# Designing a minibinder for a Gudongella GNAT family protein

The binder covers a mixed surface on this GNAT family protein from Gudongella: a helix carrying acidic and hydrophobic side chains, the loop leading into it, and neighbouring strands and loops.

Target sequence: MPSIETERLRLRKFKLSDIGDFYEYSSNPLVGPNAGWDYHRNREEALLLLKNFSNNNEIWAMEHKENSKVIGSIGVHKDRKRDNKGARMLGYVLNPEYWGRGLCTEATLALVKHAFEGMKVSLLSVYHYPDNERSRRVIEKCGFTYEGILRNATVTYDGKICDDLCYSMTWEEYIKIFGKKENK

Starting minibinder, 65 residues: MTFKELKILLEYLKRQRRYGGHFGPEEFASNPAMREEIKELREKYKDSEEAQRIIDEIAKLLGWN

The two are predicted to dock like this:
């Protein structure tokens, strides 16, 4: 899988040597639960997921160039609300120490480009829970179209029932907003 | 994968909700390497009924049979 360079980040394949940085954010209770998964309780279970990621061509480590630290994860997943294979779902998490710096938006814009141009998706979706204002801001800054609220859409790891705020970008919207035309 | 790691994986997958799973069962199920790993584990632990039950539960949580 190709590495993707941004101003401040290197999006690259996970390595097993990332376990320390990975566990730091994957064990943080502010991170996983806001993205719908339970935080890691120990390094052993984090390592099992990290091994799986290191063999996955659609999940990137977010390496911060300034200090070479892996500070988050971003990936393209099966869309949980669509059975069209060309529709894929964006997912990301970021170490809370790095929130508020535009790093997630920077990573997301780079991955949107790769998903459409490299992976040839027809649609990229993204969802957030009602109180996740941070995710809402990232999604809006990246130019996704709001599709609506799907009430009682998800049961989270702890049994709570949540609405999903639903966003997407089609191939046509991507090209209109970001595409290059040969005659321009 | 060791027998201890099998037990850790099973408990992890049980704890994660299927559809809340950025790092849950769908992430493992979508990775082709995981199907091959399950096949290898069934052979590696062919003489252990306990290990086979754990592997069967893992496969079920991944949506495989």
């Amino acid at each position: 899988m190709p590495s993707i360079e941004t101003e401040r980040l290197r999006l690259r394949k996970f390595k097993l040597s990332d376990i320390g940085d990975f566990y730091e954010y994957s064990s943080n209770p502010l991170v996983g639960p806001n993205a719908g998964w339970d935080y890691h309780r120990n390094r052993e279970e984090a390592l099992l997921l990290l091994k799986n990621f290191s063999n996955n061509n659609e999940i990137w480590a977010m390496e911060h160039k300034e200090n070479s630290k892996v500070i988050g994860s971003i990936g393209v997943h099966k869309d949980r609300k669509r059975d069209n294979k060309g529709a894929r779902m964006l997912g990301y998490v970021l170490n809370p120490e790095y929130w508020g710096r535009g790093l997630c938006t920077e990573a997301t814009l780079a991955l949107v480009k790769h998903a459409f141009e490299g992976m040839k998706v027809s649609l990229l979706s993204v969802y957030h829970y009602p109180d996740n204002e941070r995710s809402r801001r990232v999604i809006e800054k990246c130019g996704f179209t709001y599709e609506g609220i799907l009430r009682n859409a998800t049961v989270t790891y702890d049994g709570k029932i949540c609405d999903d705020l639903c966003y997407s970008m089609t191939w046509e919207e991507y090209i209109k907003i970001f595409g290059k035309k040969e005659n321009k | 994968m060791t027998f201890k790691e099998l037990k850790i994986l099973l408990e992890y997958l049980k704890r994660q909700r299927r559809y809340g799973g950025h790092f849950g069962p769908e992430e493992f199920a979508s990775n082709p390497a995981m199907r091959e790993e399950i096949k290898e584990l069934r052979e590696k632990y062919k003489d252990s009924e306990e290990a086979q039950r754990i592997i069967d539960e893992i496969a079920k949580l991944l949506g495989w049979n």

All structures and changes in binding described here are computed, not measured. Each trial modifies the parent, meaning the best design so far.

## The binder's central loop and first helix

Trial 1 makes the replacement F23Y in the binder's central loop, where phenylalanine rests against target W37, L49, F53 and V93. The F23Y variant is predicted to bind the target better and becomes the parent. Tyrosine keeps those contacts, reaches target F22 and hydrogen-bonds to target Y25 and S73. Its hydroxyl probably finds polar partners in an otherwise hydrophobic pocket.

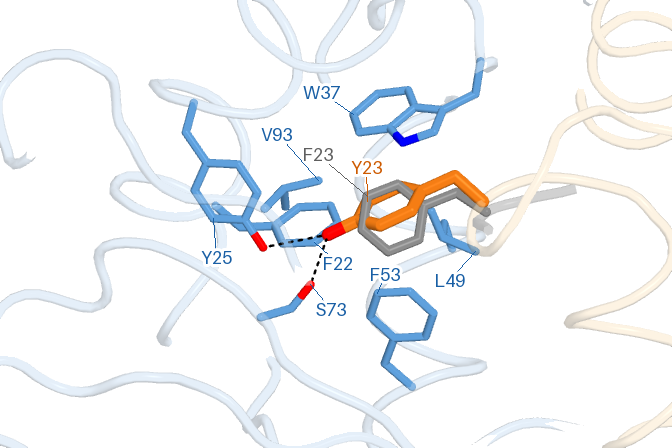
Binder replacement F23Y among target F22, Y25, W37, L49, F53, S73 and V93, with the old side chain gray, the new one orange and target residues blue. Only one of the repeated predictions is pictured each time, with dashes for its possible hydrogen bonds; a bond that most other predictions lack is treated as absent in the text.

Trial 2 places M1W at the binder's N-terminus, where methionine only grazes target L48. M1W leaves the design a weaker binder in the prediction. Tryptophan lies against target L48 and K51, but binder Y23 loses its hydrogen bond to target Y25. Added contact at the edge may not repay a disturbed pocket.

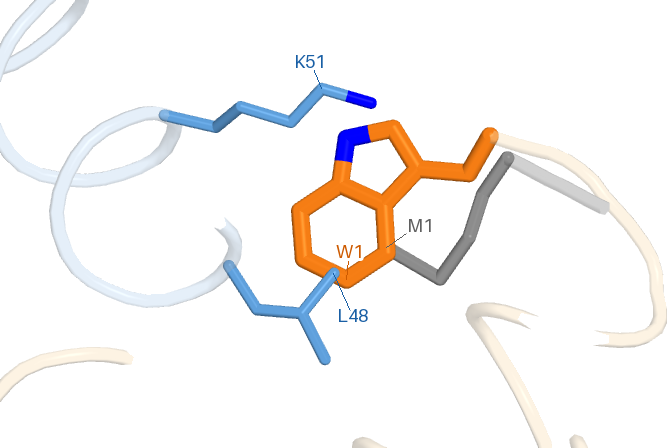
Binder M1W beside target L48 and K51.

Trial 3 tests R17L in the central loop, where arginine lightly brushes target Y157 and G159. By the model's reckoning, the variant is a weaker binder than the parent. Leucine finds no lasting partner, and binder H22 loses contact with target H77 and G91. Arginine may better suit an exposed position near the acidic target D158.

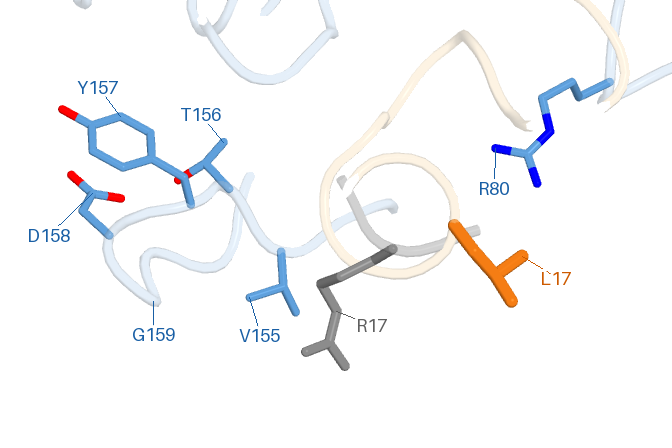
Binder R17L near target R80 and the V155 to G159 stretch.

Trial 4 combines K4E and L9M in the first helix. Binder K4 forms a salt bridge with target E44, while L9 just reaches target L48. The variant is predicted to bind worse. Methionine settles against L48, but the salt bridge disappears, as does binder Y23's bond to target Y25. Putting acid near acid is a plausible cause, though neither replacement is tested alone.

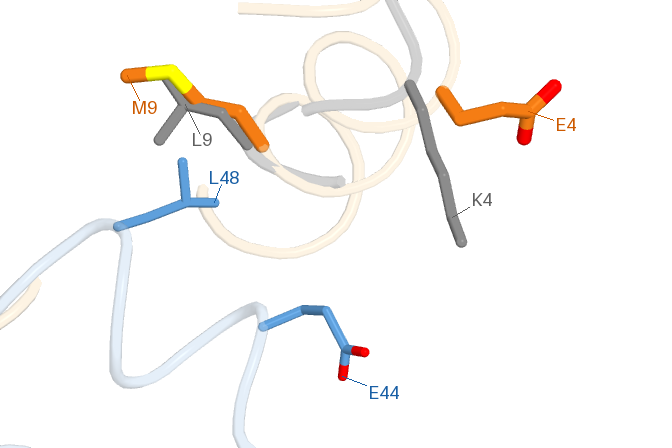
Binder K4E and L9M with target E44 and L48.

## The second helix and the residues before it

Trial 5 introduces E27A in the binder's second helix, where glutamate contacts target F53 and I59 and hydrogen-bonds to N56. E27A yields a stronger predicted binder and is carried forward. Alanine only skims target N52 and N56, while binder H22 gains contact with target F53. Holding a charge against hydrophobic side chains may have cost more than the hydrogen bond returned.

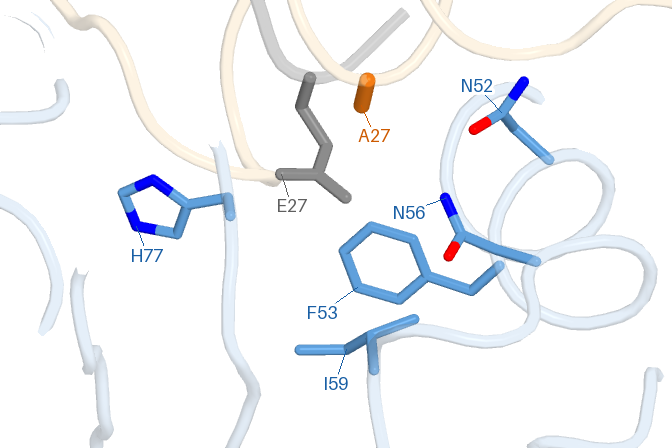
Binder E27A with target N52, F53, N56, I59 and H77.

Trial 6 trims that lightly engaged alanine with A27G. The model rates the variant about as good a binder as the parent, which keeps alanine. Glycine's backbone hydrogen-bonds to target N52, and the central loop trades some contacts for others. The alanine methyl group apparently contributes little.

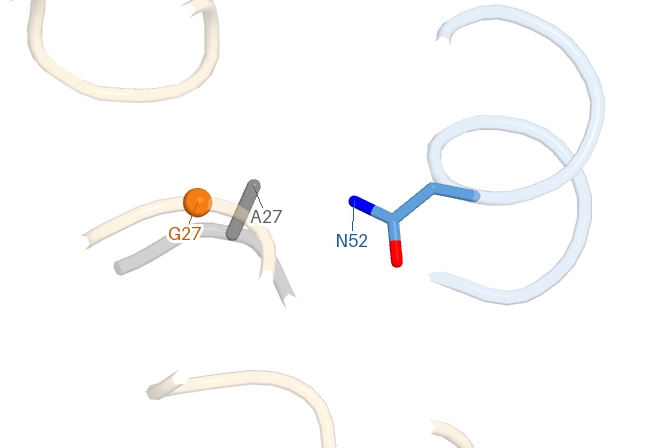
Binder A27G beside target N52.

Trial 7 joins E5S, H22Y and Y23Q. Binder E5 leans on target L48, H22 lies against target F53, E58, I59 and G75 to H77, and Y23 occupies the pocket. The variant is predicted to bind far worse. The binder shifts, serine scarcely reaches L48, and Y22 meets target H77 and M89. Glutamine retains W37, F53 and the S73 bond but loses the other pocket partners. Losing the ring probably matters, although the replacements cannot be separated.

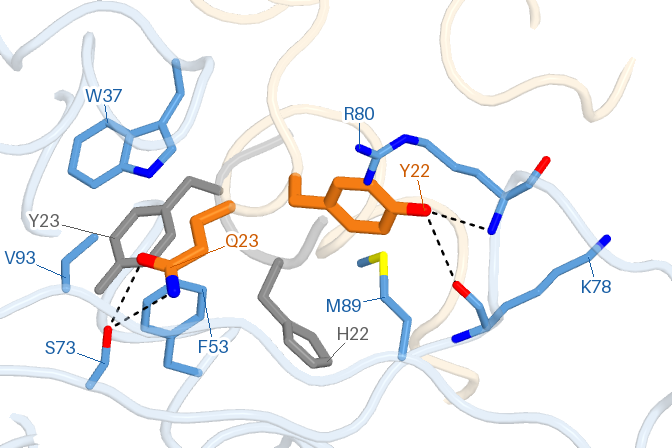
Binder Y23Q and H22Y with target W37, F53, S73, K78, R80, M89 and V93.

Trial 8 groups M1T, R15D and Y23E. Besides binder M1's slight touch on target L48 and Y23's pocket contacts, this involves first-helix R15, which forms salt bridges with target D38 and E45 and hydrogen-bonds to the Y39 backbone. These replacements leave a far weaker binder in the prediction. The pose moves, and neither T1 nor D15 holds a contact. E23 still hydrogen-bonds to target Y25 and S73, so those bonds cannot rescue this combination. Aspartate facing acids and a charge in the pocket are both likely liabilities.

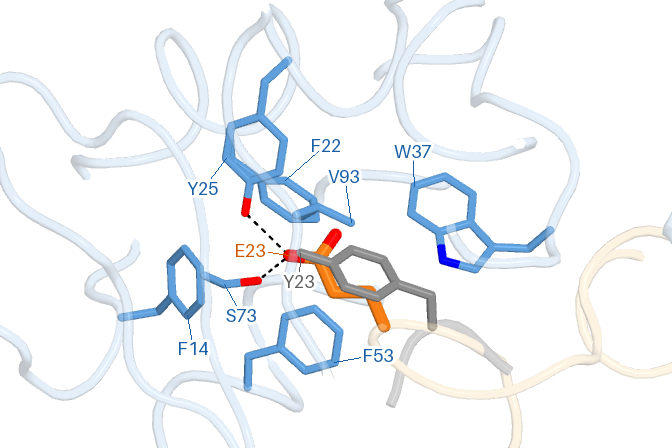
Binder Y23E with target F14, F22, Y25, W37, F53, S73 and V93.

Trial 9 makes F28V in the second helix, where phenylalanine covers target L49 and N52. By the model's reckoning, the variant is a weaker binder than the parent. Valine hardly reaches either residue. It is probably too short, and its branched shape is also less favorable in a helix.

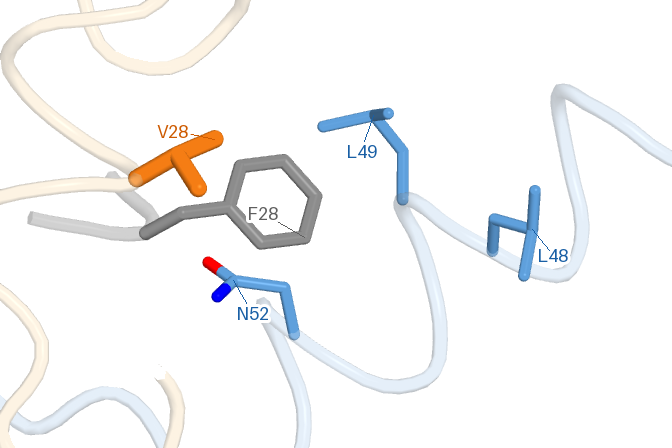
Binder F28V with target L48, L49 and N52.

Trial 10 pairs H22P with E26Y. Binder H22 has its broad contact around target I59 and H77, while E26, in the second helix, only brushes target K78. The variant is predicted to bind better and becomes the parent. Proline keeps just the H77 contact, but tyrosine lies along target E58, H77 and K78, hydrogen-bonding to E58 and the K78 backbone. Tyrosine's reach and a loop stiffened by proline could each contribute.

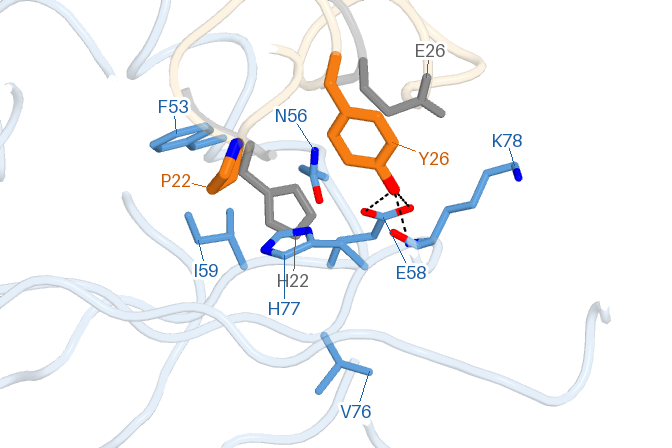
Binder H22P and E26Y with target F53, N56, E58, I59, V76, H77 and K78.

## The central loop and its flanking helices

Trial 11 reworks the loop with R18N, G20D and G21S. Binder R18 rests on target V155, and neither glycine has a steady partner. Together they give a stronger predicted binder, and all are kept. Asparagine retains V155 and hydrogen-bonds to the target G36 backbone, aspartate meets target R80, and serine grazes target G36 and W37. Better polar matching and a less flexible loop may explain the shared gain.

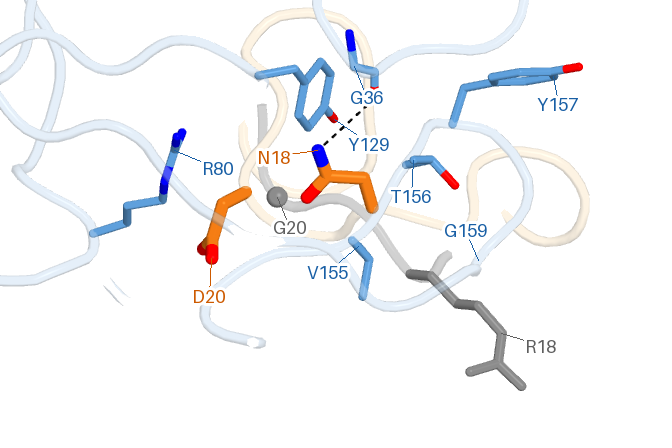
Binder R18N and G20D with target G36, R80, Y129, V155, T156, Y157 and G159.

Trial 12 combines R15N and Y23S, replacing the binder arginine that bridges target D38 and E45 and the tyrosine in the pocket. The model judges the variant a far weaker binder than the parent. Asparagine makes no stable contact, and serine touches only target W37. Binder Y12 and Q16 also lose hydrogen bonds to target H40 and the D38 backbone. Both new side chains seem too short for their sites.

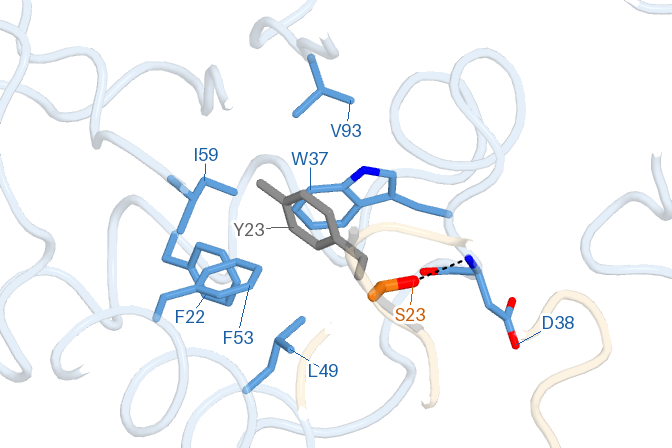
Binder Y23S with target F22, W37, D38, L49, F53, I59 and V93.

Trial 13 applies L9I, R15W and Y23L, changing the binder's marginal contact with target L48, its salt-bridging arginine and its pocket tyrosine. The variant is predicted to bind far worse. The model cannot place it reliably, so there are no contacts to explain the result. Chemically, tryptophan cannot form arginine's salt bridges, and leucine lacks tyrosine's hydroxyl.

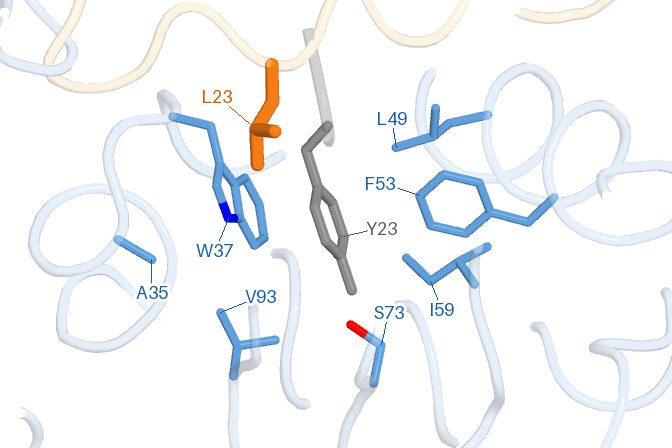
Binder Y23L, laid onto the parent's pose, with target A35, W37, L49, F53, I59, S73 and V93.

Trial 14 tests L9I, Y23H and A27R. Binder L9 grazes target L48, Y23 fills the pocket, and A27's backbone hydrogen-bonds to target N52. The set leaves a far weaker predicted binder. Isoleucine contacts L48 and arginine hydrogen-bonds to target H77, but histidine keeps only target W37. Although R15 is retained this time, an underfilled pocket or bulk at binder position 27 could account for the loss.

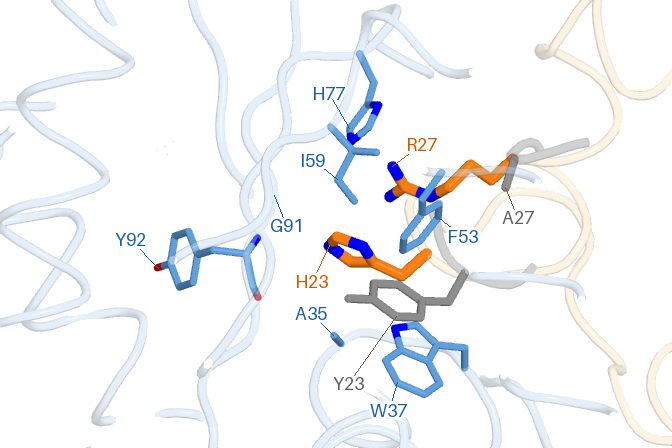
Binder Y23H and A27R with target A35, W37, F53, I59, H77, G91 and Y92.

Trial 15 makes E5D in the first helix, where glutamate leans on target L48. By the model's reckoning, the variant is about as good a binder as the parent, which stays unchanged. Aspartate preserves both contact and charge, suggesting that the extra length matters little.

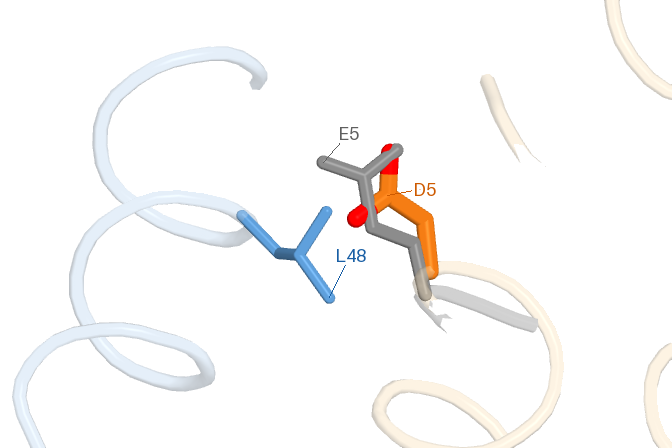
Binder E5D beside target L48.

## The whole interface

The best design comes from trial 11 and carries R18N, G20D, G21S, H22P, F23Y, E26Y and A27 in place of E27. It is predicted to bind far better than the starting design, with a confidently modelled interface.

Final sequence: MTFKELKILLEYLKRQRNYDSPYGPYAFASNPAMREEIKELREKYKDSEEAQRIIDEIAKLLGWN

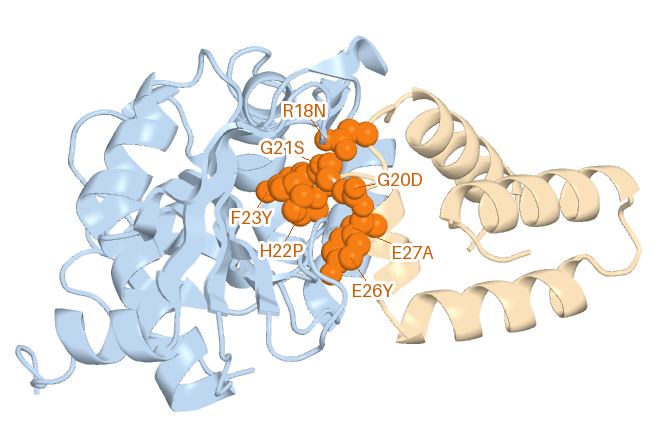
The final complex, with the target pale blue, the binder pale orange and side chains that differ from the start as orange spheres.

The predictions favor tyrosine at binder position 23, with its ring among target W37, L49, F53 and V93 and its hydroxyl reaching Y25 and S73. They also favor a large hydrophobic residue at 28 over target L49, and alanine or glycine at 27.

The target's acids appear to want positive partners: binder R15 for D38 and E45, and K4 for E44. That evidence comes from combined replacements, as does the support for binder P22 with Y26 near target H77, and for N18, D20 and S21 in the loop. Binder I8, Y12, Q16 and N31 also contact the target but remain untested.

The predictions argue against tryptophan at binder position 1, leucine at 17 and valine at 28. Acids at 4 or 15 also look best avoided, as does trading away Y23, which appears only in variants with far weaker predicted binding.